# Shaping a minibinder against a bacterial response regulatory domain

The target is a bacterial response regulatory domain-containing protein, or possibly one domain of it. The site is a largely hydrophobic surface of helices and loops, with a few charged side chains.

Target sequence: MPALERILYVEDEEMLRTVTNLALTRIGKFTVELCDSGTKAVEMAKRFKPQLIMLDVMMPVMDGPATLRALQDDPETADIPVIFITAKVQPREVEAFLALGVVDVIAKPFEPMGLAGQVRGVWNRLNGGA

Starting minibinder, 64 residues: MDAEEIKKILEGLDPDERIEVLLPLLWEVYQAHDDGYETKKEQKKGFKEFLKIYKEFEKEEKKQ

Folding the sequences together gives this model.
């Protein structure tokens, strides 16, 4: 089973992007590439070749669902698993996000000290670590 | 809590302990609700100041 090492994190808000980066890199020990808009995500994914993309839903200009579609439309990035990160939503909305093809949805506010473990748990489930 | 207090706290900690102190603090600063422009500006200033202090300790660790 390949270990999760390379994560692309897409988030437009500087403070949240910073806190989440620290949680992933300093606690999770992941290699993280930061992206501050959905419009850059496909190009950065092609360059960085992440194993997993964490993608904020609410972003200006190009939101999470639109960014996901762009990733899915490019054969170089279409197979990269995506986790949505989103404000509190109803279970029906979570189901709708999962139907778009993301592998999990993480609600904000999340616990920054536990985020890395949560993300690693998603990865393990994808790779047969049930 | 101000910059000097944070610096004193972090100074006595190892790198793993520093992130365990810093990350919840930054999260609380980020989570603070604020409708006013001045308070949001103060929030960002405080956030950046705490982060800068932490990064200074990180830089010192790499030199050793």
């Amino acid at each position: 089973m390949p270990a999760l090492e390379r994560i692309l994190y897409v988030e437009d808000e500087e403070m949240l992007r910073t806190v989440t980066n620290l949680a992933l890199t300093r606690i999770g020990k992941f290699t993280v590439e930061l992206c501050d808009s959905g419009t850059k995500a496909v190009e950065m994914a092609k360059r960085f070749k992440p194993q997993l993309i964490m993608l904020d839903v609410m972003m200006p200009v190009m939101d999470g669902p639109a960014t996901l579609r762009a990733l899915q439309d490019d054969p170089e990035t279409a197979d990269i698993p995506v986790i949505f990160i989103t404000a509190k939503v109803q279970p029906r909305e979570v189901e709708a996000f999962l139907a778009l093809g993301v592998v999990d949805v993480i609600a904000k506010p999340f616990e920054p000290m536990g985020l890395a473990g949560q993300v690693r748990g998603v990865w393990n489930r994808l790779n047969g670590g049930a | 809590m101000d910059a000097e207090e944070i610096k004193k706290i972090l100074e006595g900690l190892d790198p793993d302990e520093r992130i365990e102190v810093l990350l919840p603090l930054l999260w609380e600063v980020y989570q603070a609700h604020d409708d006013g422009y001045e308070t949001k500006k103060e929030q960002k200033k405080g956030f950046k100041e705490f982060l800068k202090i932490y990064k200074e300790f990180e830089k010192e660790e790499k030199k050793q």

The binder's helices 2 and 3 face two stretches of the target, E13 to I27 and P109 to M113. All structures and binding outcomes here are computed predictions, not measurements. Each step is made from the best design so far and compared with it.

## Helix 2 and the middle of the site

Step 1 is Y30→R/E58→D. Binder Y30 hydrogen-bonds to target E13 and lies against M15 and L16, while binder E58 forms a salt bridge with target R26. Would this variant be predicted to bind more weakly than the starting design, or more strongly?

Result: Far more weakly. R30 forms a salt bridge with target E13, and D58 keeps the one to R26. Charge pairing may be a poor substitute for the ring's packing, though the shorter acid could also contribute.

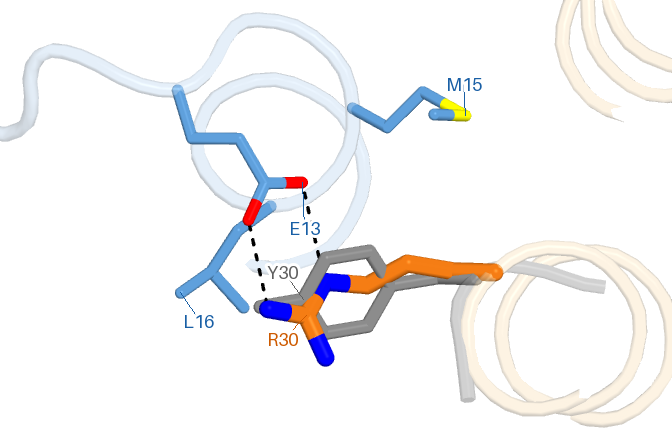
Y30→R is shown with the old side chain gray, the new one orange, and target E13, M15 and L16 blue. Only one of the repeated predictions is pictured each time, with dashes for its possible hydrogen bonds; the description keeps to bonds found in a majority of the models.

Step 2 is P24→L/W27→N. Binder P24 touches target M113, and W27 spans target L16, V19, P109, F110 and P112. Is the variant predicted to be a poorer binder?

Result: Yes, poorer. L24 still meets target M113, but N27 reaches only V19 and P112. A small polar side chain probably leaves this hydrophobic patch underfilled.

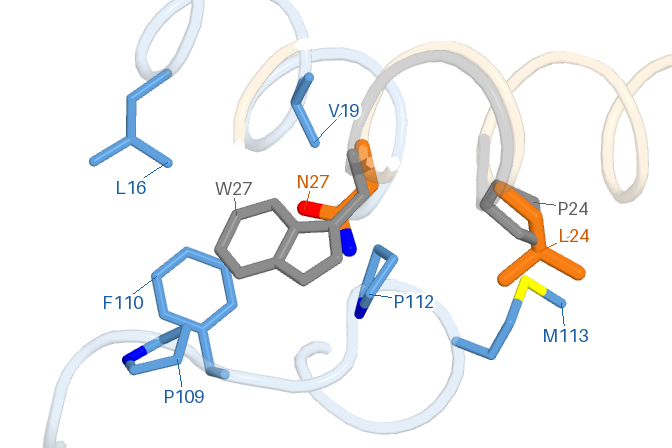
W27→N and P24→L appear with target L16, V19, P109, F110, P112 and M113.

Step 3 is L23→M/Y30→K. Binder L23 sits among target V19, A23, P112 and M113, and Y30 beside target E13, M15 and L16. Does the pair leave predicted binding better or worse?

Result: Much worse. The binder has no reliable modelled placement on the target, so contacts cannot show which substitution is responsible.

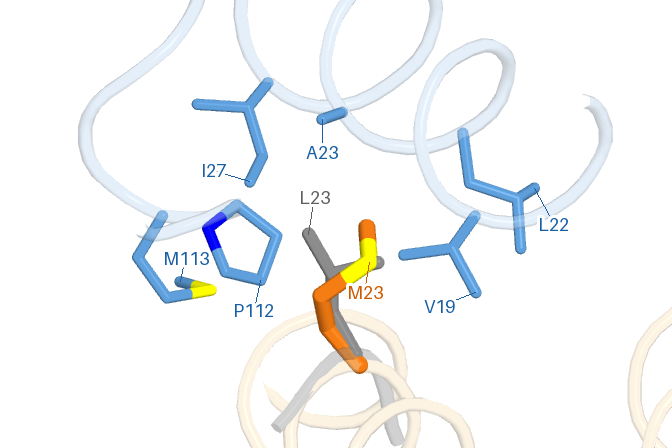
L23→M appears with target V19, L22, A23, I27, P112 and M113.

Step 4 is W27→F/K44→N. Binder W27 reaches from target L16 to P112, and K44, on helix 3, rests on target M15. Is predicted binding enhanced?

Result: No, greatly diminished. F27 keeps the tryptophan's partners except target L16, and N44 only grazes M15. Both side chains are smaller, so lost packing is a plausible cause.

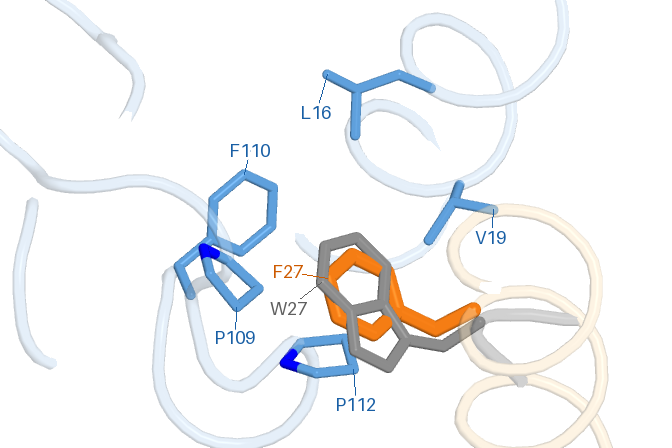
W27→F is drawn with target L16, V19, P109, F110 and P112.

## Helix 3 and its neighbors

Step 5 is Y30→I/F47→Y. Binder Y30 hydrogen-bonds to target E13, and F47 covers target M15, T18 and V19. True or false: the pair is expected to favor binding?

Result: False; predicted binding is about the same, and the starting design stays. I30 contacts target M15 and V19, while Y47 hydrogen-bonds to target E14 and T18. Other contacts shift too, with binder L26 gaining target V19 and binder E58 losing its salt bridge. Gains and losses may cancel.

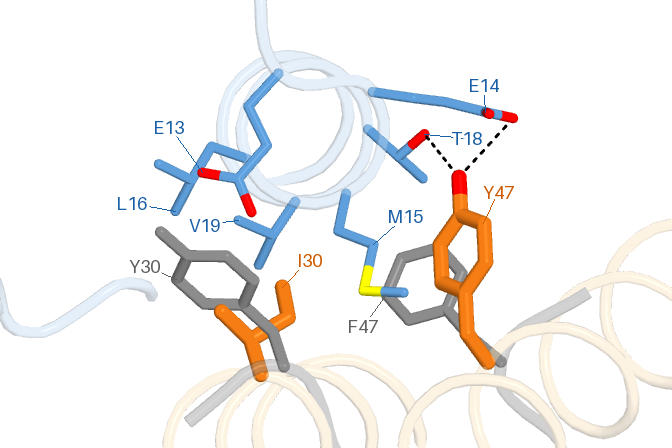
F47→Y and Y30→I appear with target E13, E14, M15, L16, T18 and V19.

Step 6 is K55→F/E58→D. Binder K55 holds a positive charge near the target's positive R26, with which binder E58 pairs. Would modelled binding be weaker or stronger?

Result: Weaker, most likely. F55 hardly reaches target L22 and R26, and D58 keeps the salt bridge. With a like charge removed and the pairing intact, the contacts do not explain the decline.

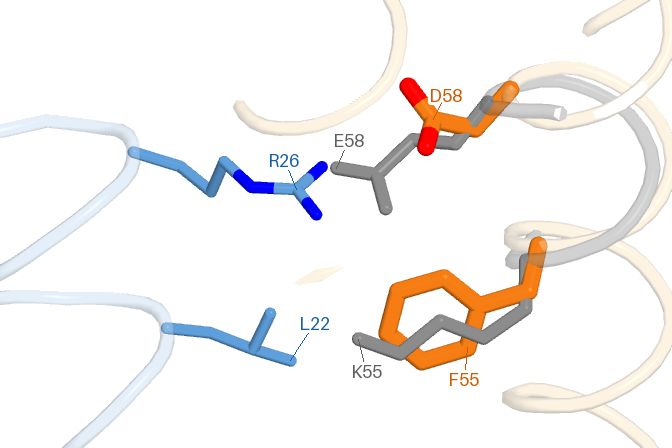
E58→D and K55→F are shown beside target L22 and R26.

Step 7 is L23→F/Y54→F. Binder L23 nestles against target V19, A23, P112 and M113, while Y54 only brushes target L22 and R26. Is this expected to be a poorer binder?

Result: Yes, far poorer. No dependable bound arrangement emerges. A rigid ring may be too bulky at position 23, although the loss of the Y54 hydroxyl could also matter.

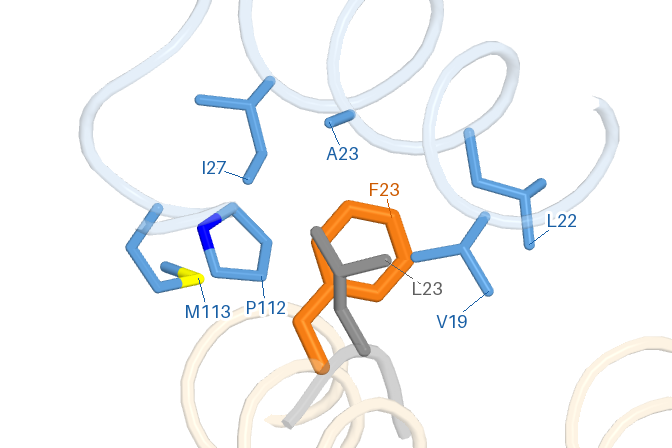
L23→F is drawn among target V19, L22, A23, I27, P112 and M113.

Step 8 is P24→G/L51→I. Binder P24 leans on target M113, and L51 on target T18. Does predicted binding come out better or worse?

Result: Worse. I51 retains target T18, but G24 makes little contact with M113. Glycine offers no side chain and may loosen helix 2, though its effect is not isolated here.

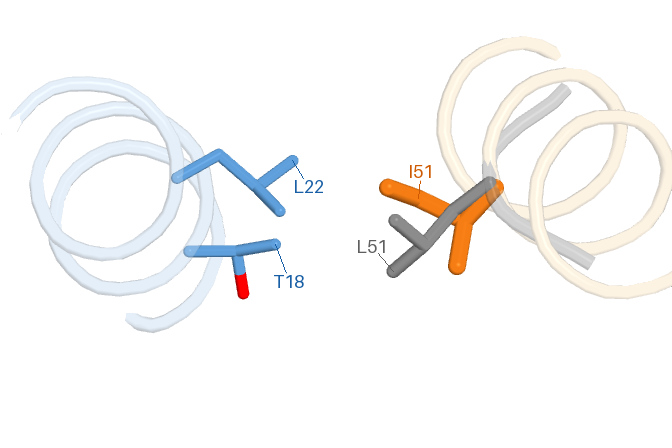
L51→I appears beside target T18 and L22.

Step 9 is D16→S/F47→M. Binder D16, on helix 2, skims target K29, while F47 lies across target M15, T18 and V19. Does the variant enhance computed binding?

Result: No, it sharply diminishes it. S16 makes no lasting contact, and M47 keeps only target M15. The flexible chain probably cannot replace the ring's broad coverage.

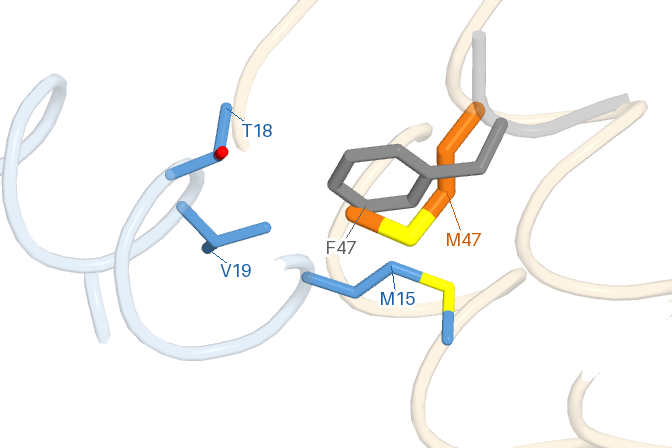
F47→M is shown with target M15, T18 and V19.

## Binder positions 23 and 30

Step 10 is L23→K/E58→A. Binder L23 occupies the hydrophobic patch around target A23, and E58 pairs with target R26. True or false: the predictions favor this variant over the best design so far?

Result: False; they strongly disfavor it. The binder's placement becomes uncertain. Burying a charge among nonpolar residues is probably costly, and alanine cannot form the salt bridge.

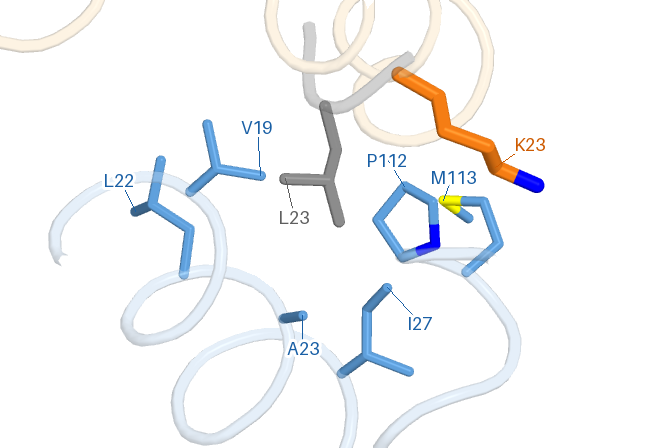
L23→K, laid onto the earlier design's pose, appears with target V19, L22, A23, I27, P112 and M113.

Step 11 is L23→F/L26→F. Binder L23 contacts target V19, A23, P112 and M113. One turn along, binder L26 lightly touches target V19 and L22. Would predicted binding be weaker or stronger?

Result: Much weaker, with no trustworthy model of the complex. Both variants carrying F23 fare badly, which suggests crowding, though neither tests it alone.

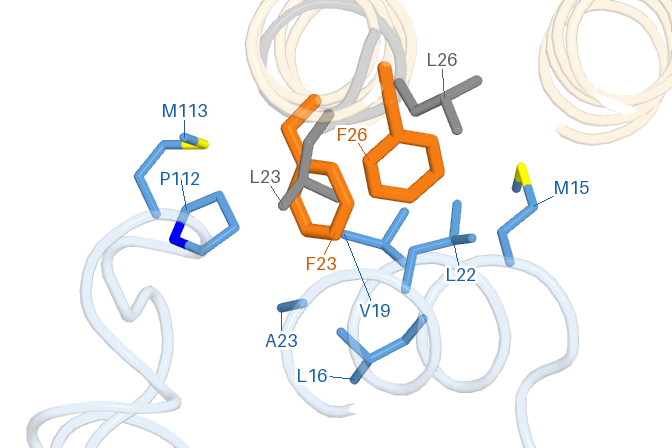
L23→F and L26→F, laid onto the earlier design's pose, appear with target M15, L16, V19, L22, A23, P112 and M113.

Step 12 is Y30→F/E58→W. Binder Y30 hydrogen-bonds to target E13, and E58 offsets the charge of target R26. Is the variant a poorer binder in the predictions?

Result: Yes, much poorer. Its position on the target is unresolved. Neither new side chain can reproduce the old polar interaction, but step 5 loses both without a net penalty, so the bulky W58 may contribute.

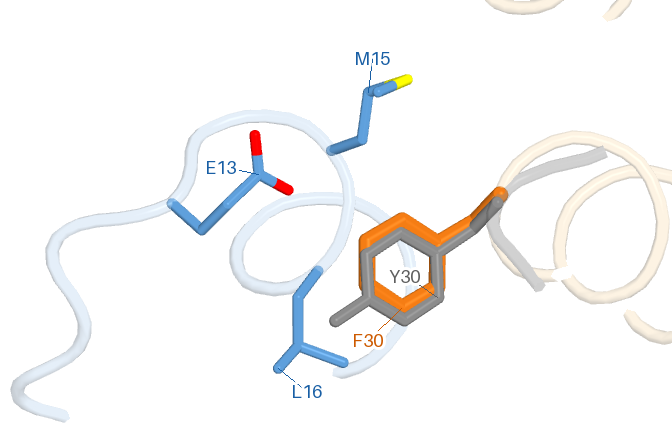
Y30→F is drawn beside target E13, M15 and L16.

Step 13 is Y30→E/E58→L, again replacing the binder's partners for target E13 and R26. Is the variant expected to bind better or worse?

Result: Far worse, and no settled binding mode appears. Binder E30 may repel target E13 while offering little to M15 and L16, and leucine has no charge to pair with target R26.

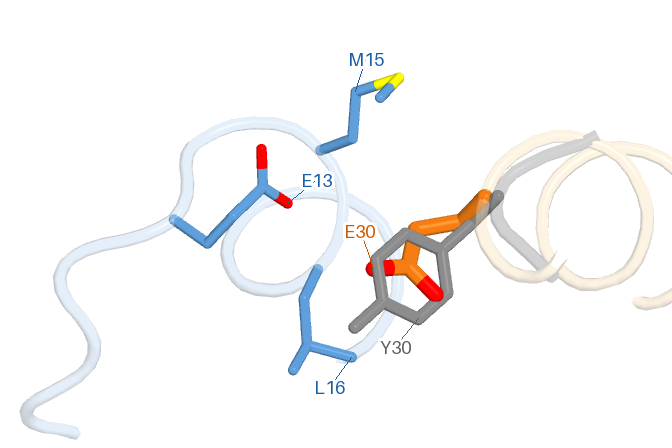
Y30→E appears with target E13, M15 and L16.

## Around the target's I27 and M113

Step 14 is P24→H/K48→E. Binder P24 rests against target M113, and K48, on helix 3, just reaches target E14. Is modelled binding enhanced?

Result: No, diminished. Neither new residue holds a steady contact, and binder K44 leaves target M15 for a salt bridge with E14. Lost packing against the target's methionines may outweigh that gain.

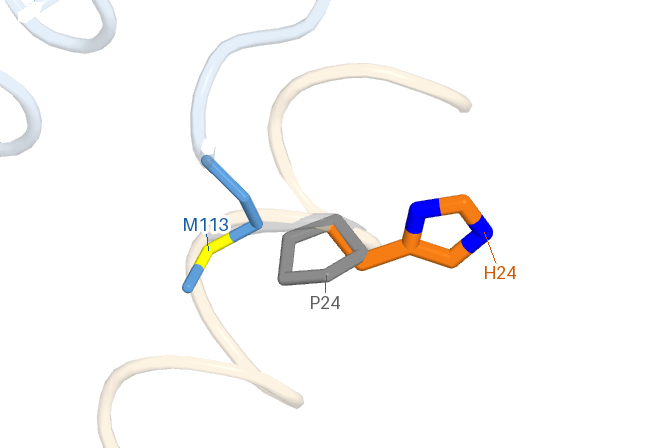
P24→H is shown next to target M113.

Step 15 is E20→Y/L22→S, both on helix 2. Binder E20 lies against target M113, and binder L22 has only marginal contact with the target's own L22. True or false: these substitutions would favor predicted binding?

Result: True, and the variant becomes the best design so far. Y20 keeps target M113 and adds I27, while S22 has no persistent contact. The ring probably suits these nonpolar residues better than an acid does, though the two substitutions are not tested separately.

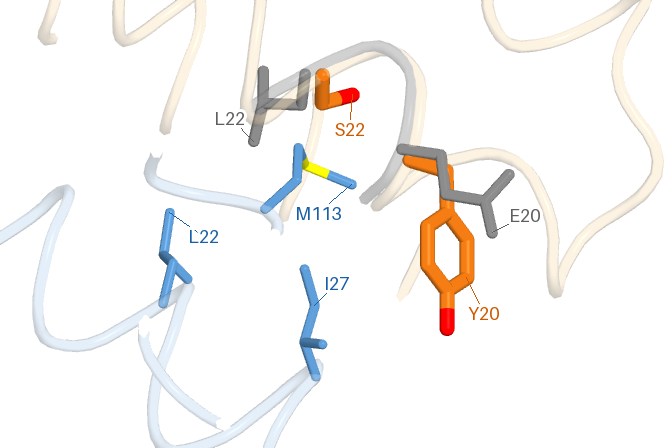
Binder E20→Y and L22→S appear with target L22, I27 and M113.

Step 16 adds L23→K/L51→F to that design. Binder L23 now touches target I27 as well as V19, A23, P112 and M113, and binder L51 meets target T18. Would computed binding be weaker or stronger?

Result: Far weaker, most likely, and the pair is dropped. The complex cannot be modelled with confidence. As in step 10, lysine in a hydrophobic setting is a likely cause, while the role of F51 is unknown.

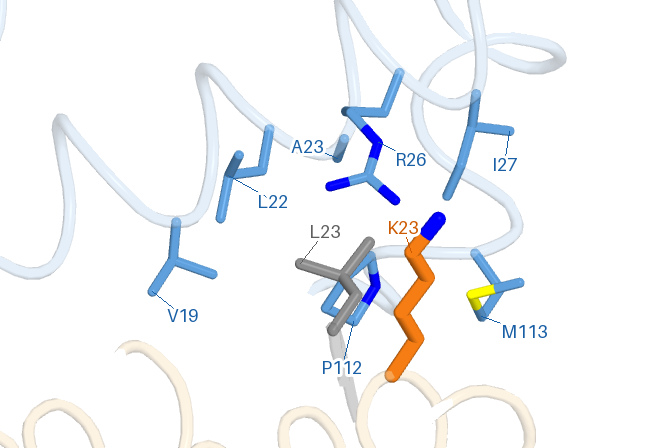
L23→K is drawn with target V19, L22, A23, R26, I27, P112 and M113.

Step 17 is L23→I/K44→R, also made on the design from step 15. Binder L23 contacts target V19, A23, I27, P112 and M113, and K44 lies on target M15. Is this predicted to be a poorer binder than the best design so far?

Result: No, a better one, and both substitutions are kept. I23 trades target V19 for L22, and R44 stays on target M15. Binder I19 also gains target L22, while Y30 loses its hydrogen bond to target E13. Isoleucine may fit better by changing shape at the same size, but arginine could share the credit.

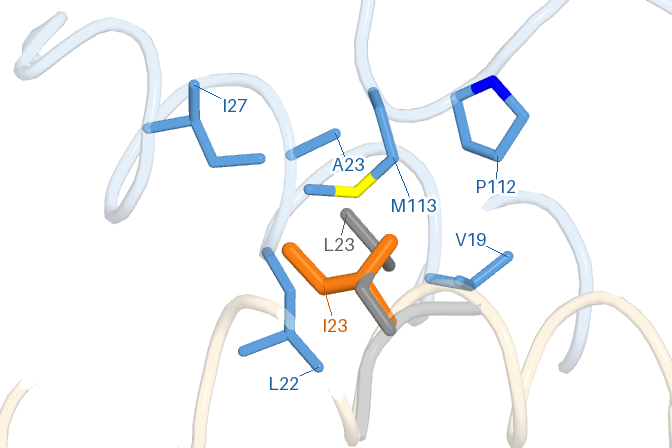
L23→I appears among target V19, L22, A23, I27, P112 and M113.

## The whole interface

The best design overall comes from step 17 and carries E20→Y/L22→S/L23→I/K44→R. It is predicted to bind better than the start, and its interface is modelled with confidence.

Final sequence: MDAEEIKKILEGLDPDERIYVSIPLLWEVYQAHDDGYETKKEQRKGFKEFLKIYKEFEKEEKKQ

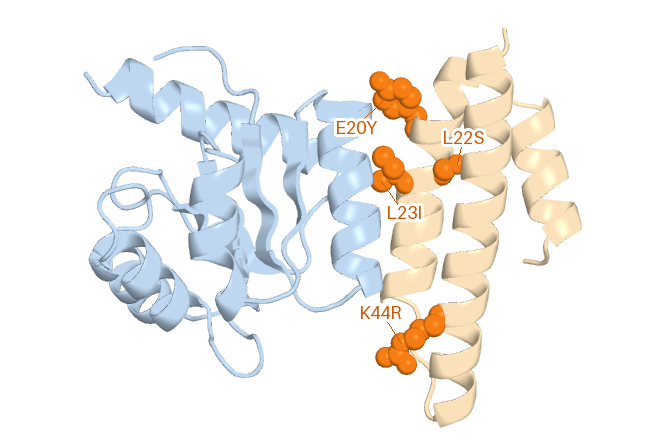
The final complex shows the target in pale blue and the binder in pale orange, with side chains that differ from the start as orange spheres.

What does this target want from a binder? Because the substitutions come in pairs, preferences at single positions are inferences. On helix 2, the predictions favor a continuous nonpolar face: tyrosine at 20 against target I27 and M113, a branched aliphatic residue at 23, proline at 24, and tryptophan at 27 reaching from target L16 and V19 to P109, F110 and P112. Binder I19 and L26 extend that face. Position 30 favors tyrosine, apparently more for packing than for its hydrogen bond, and tolerates isoleucine alongside Y47.

On helix 3, they favor an aromatic ring at 47 over target M15 and T18, and a long side chain such as lysine or arginine at 44. Binder Q43 and L51 add packing, and E58 pairs with target R26.

The predictions disfavor variants with lysine, phenylalanine or methionine at 23, a charge at 30, a smaller residue at 27, no ring at 47, or any of the replacements tried for P24 and E58. They favor well-fitted hydrophobic coverage, and a new salt bridge does not appear to make up for losing it.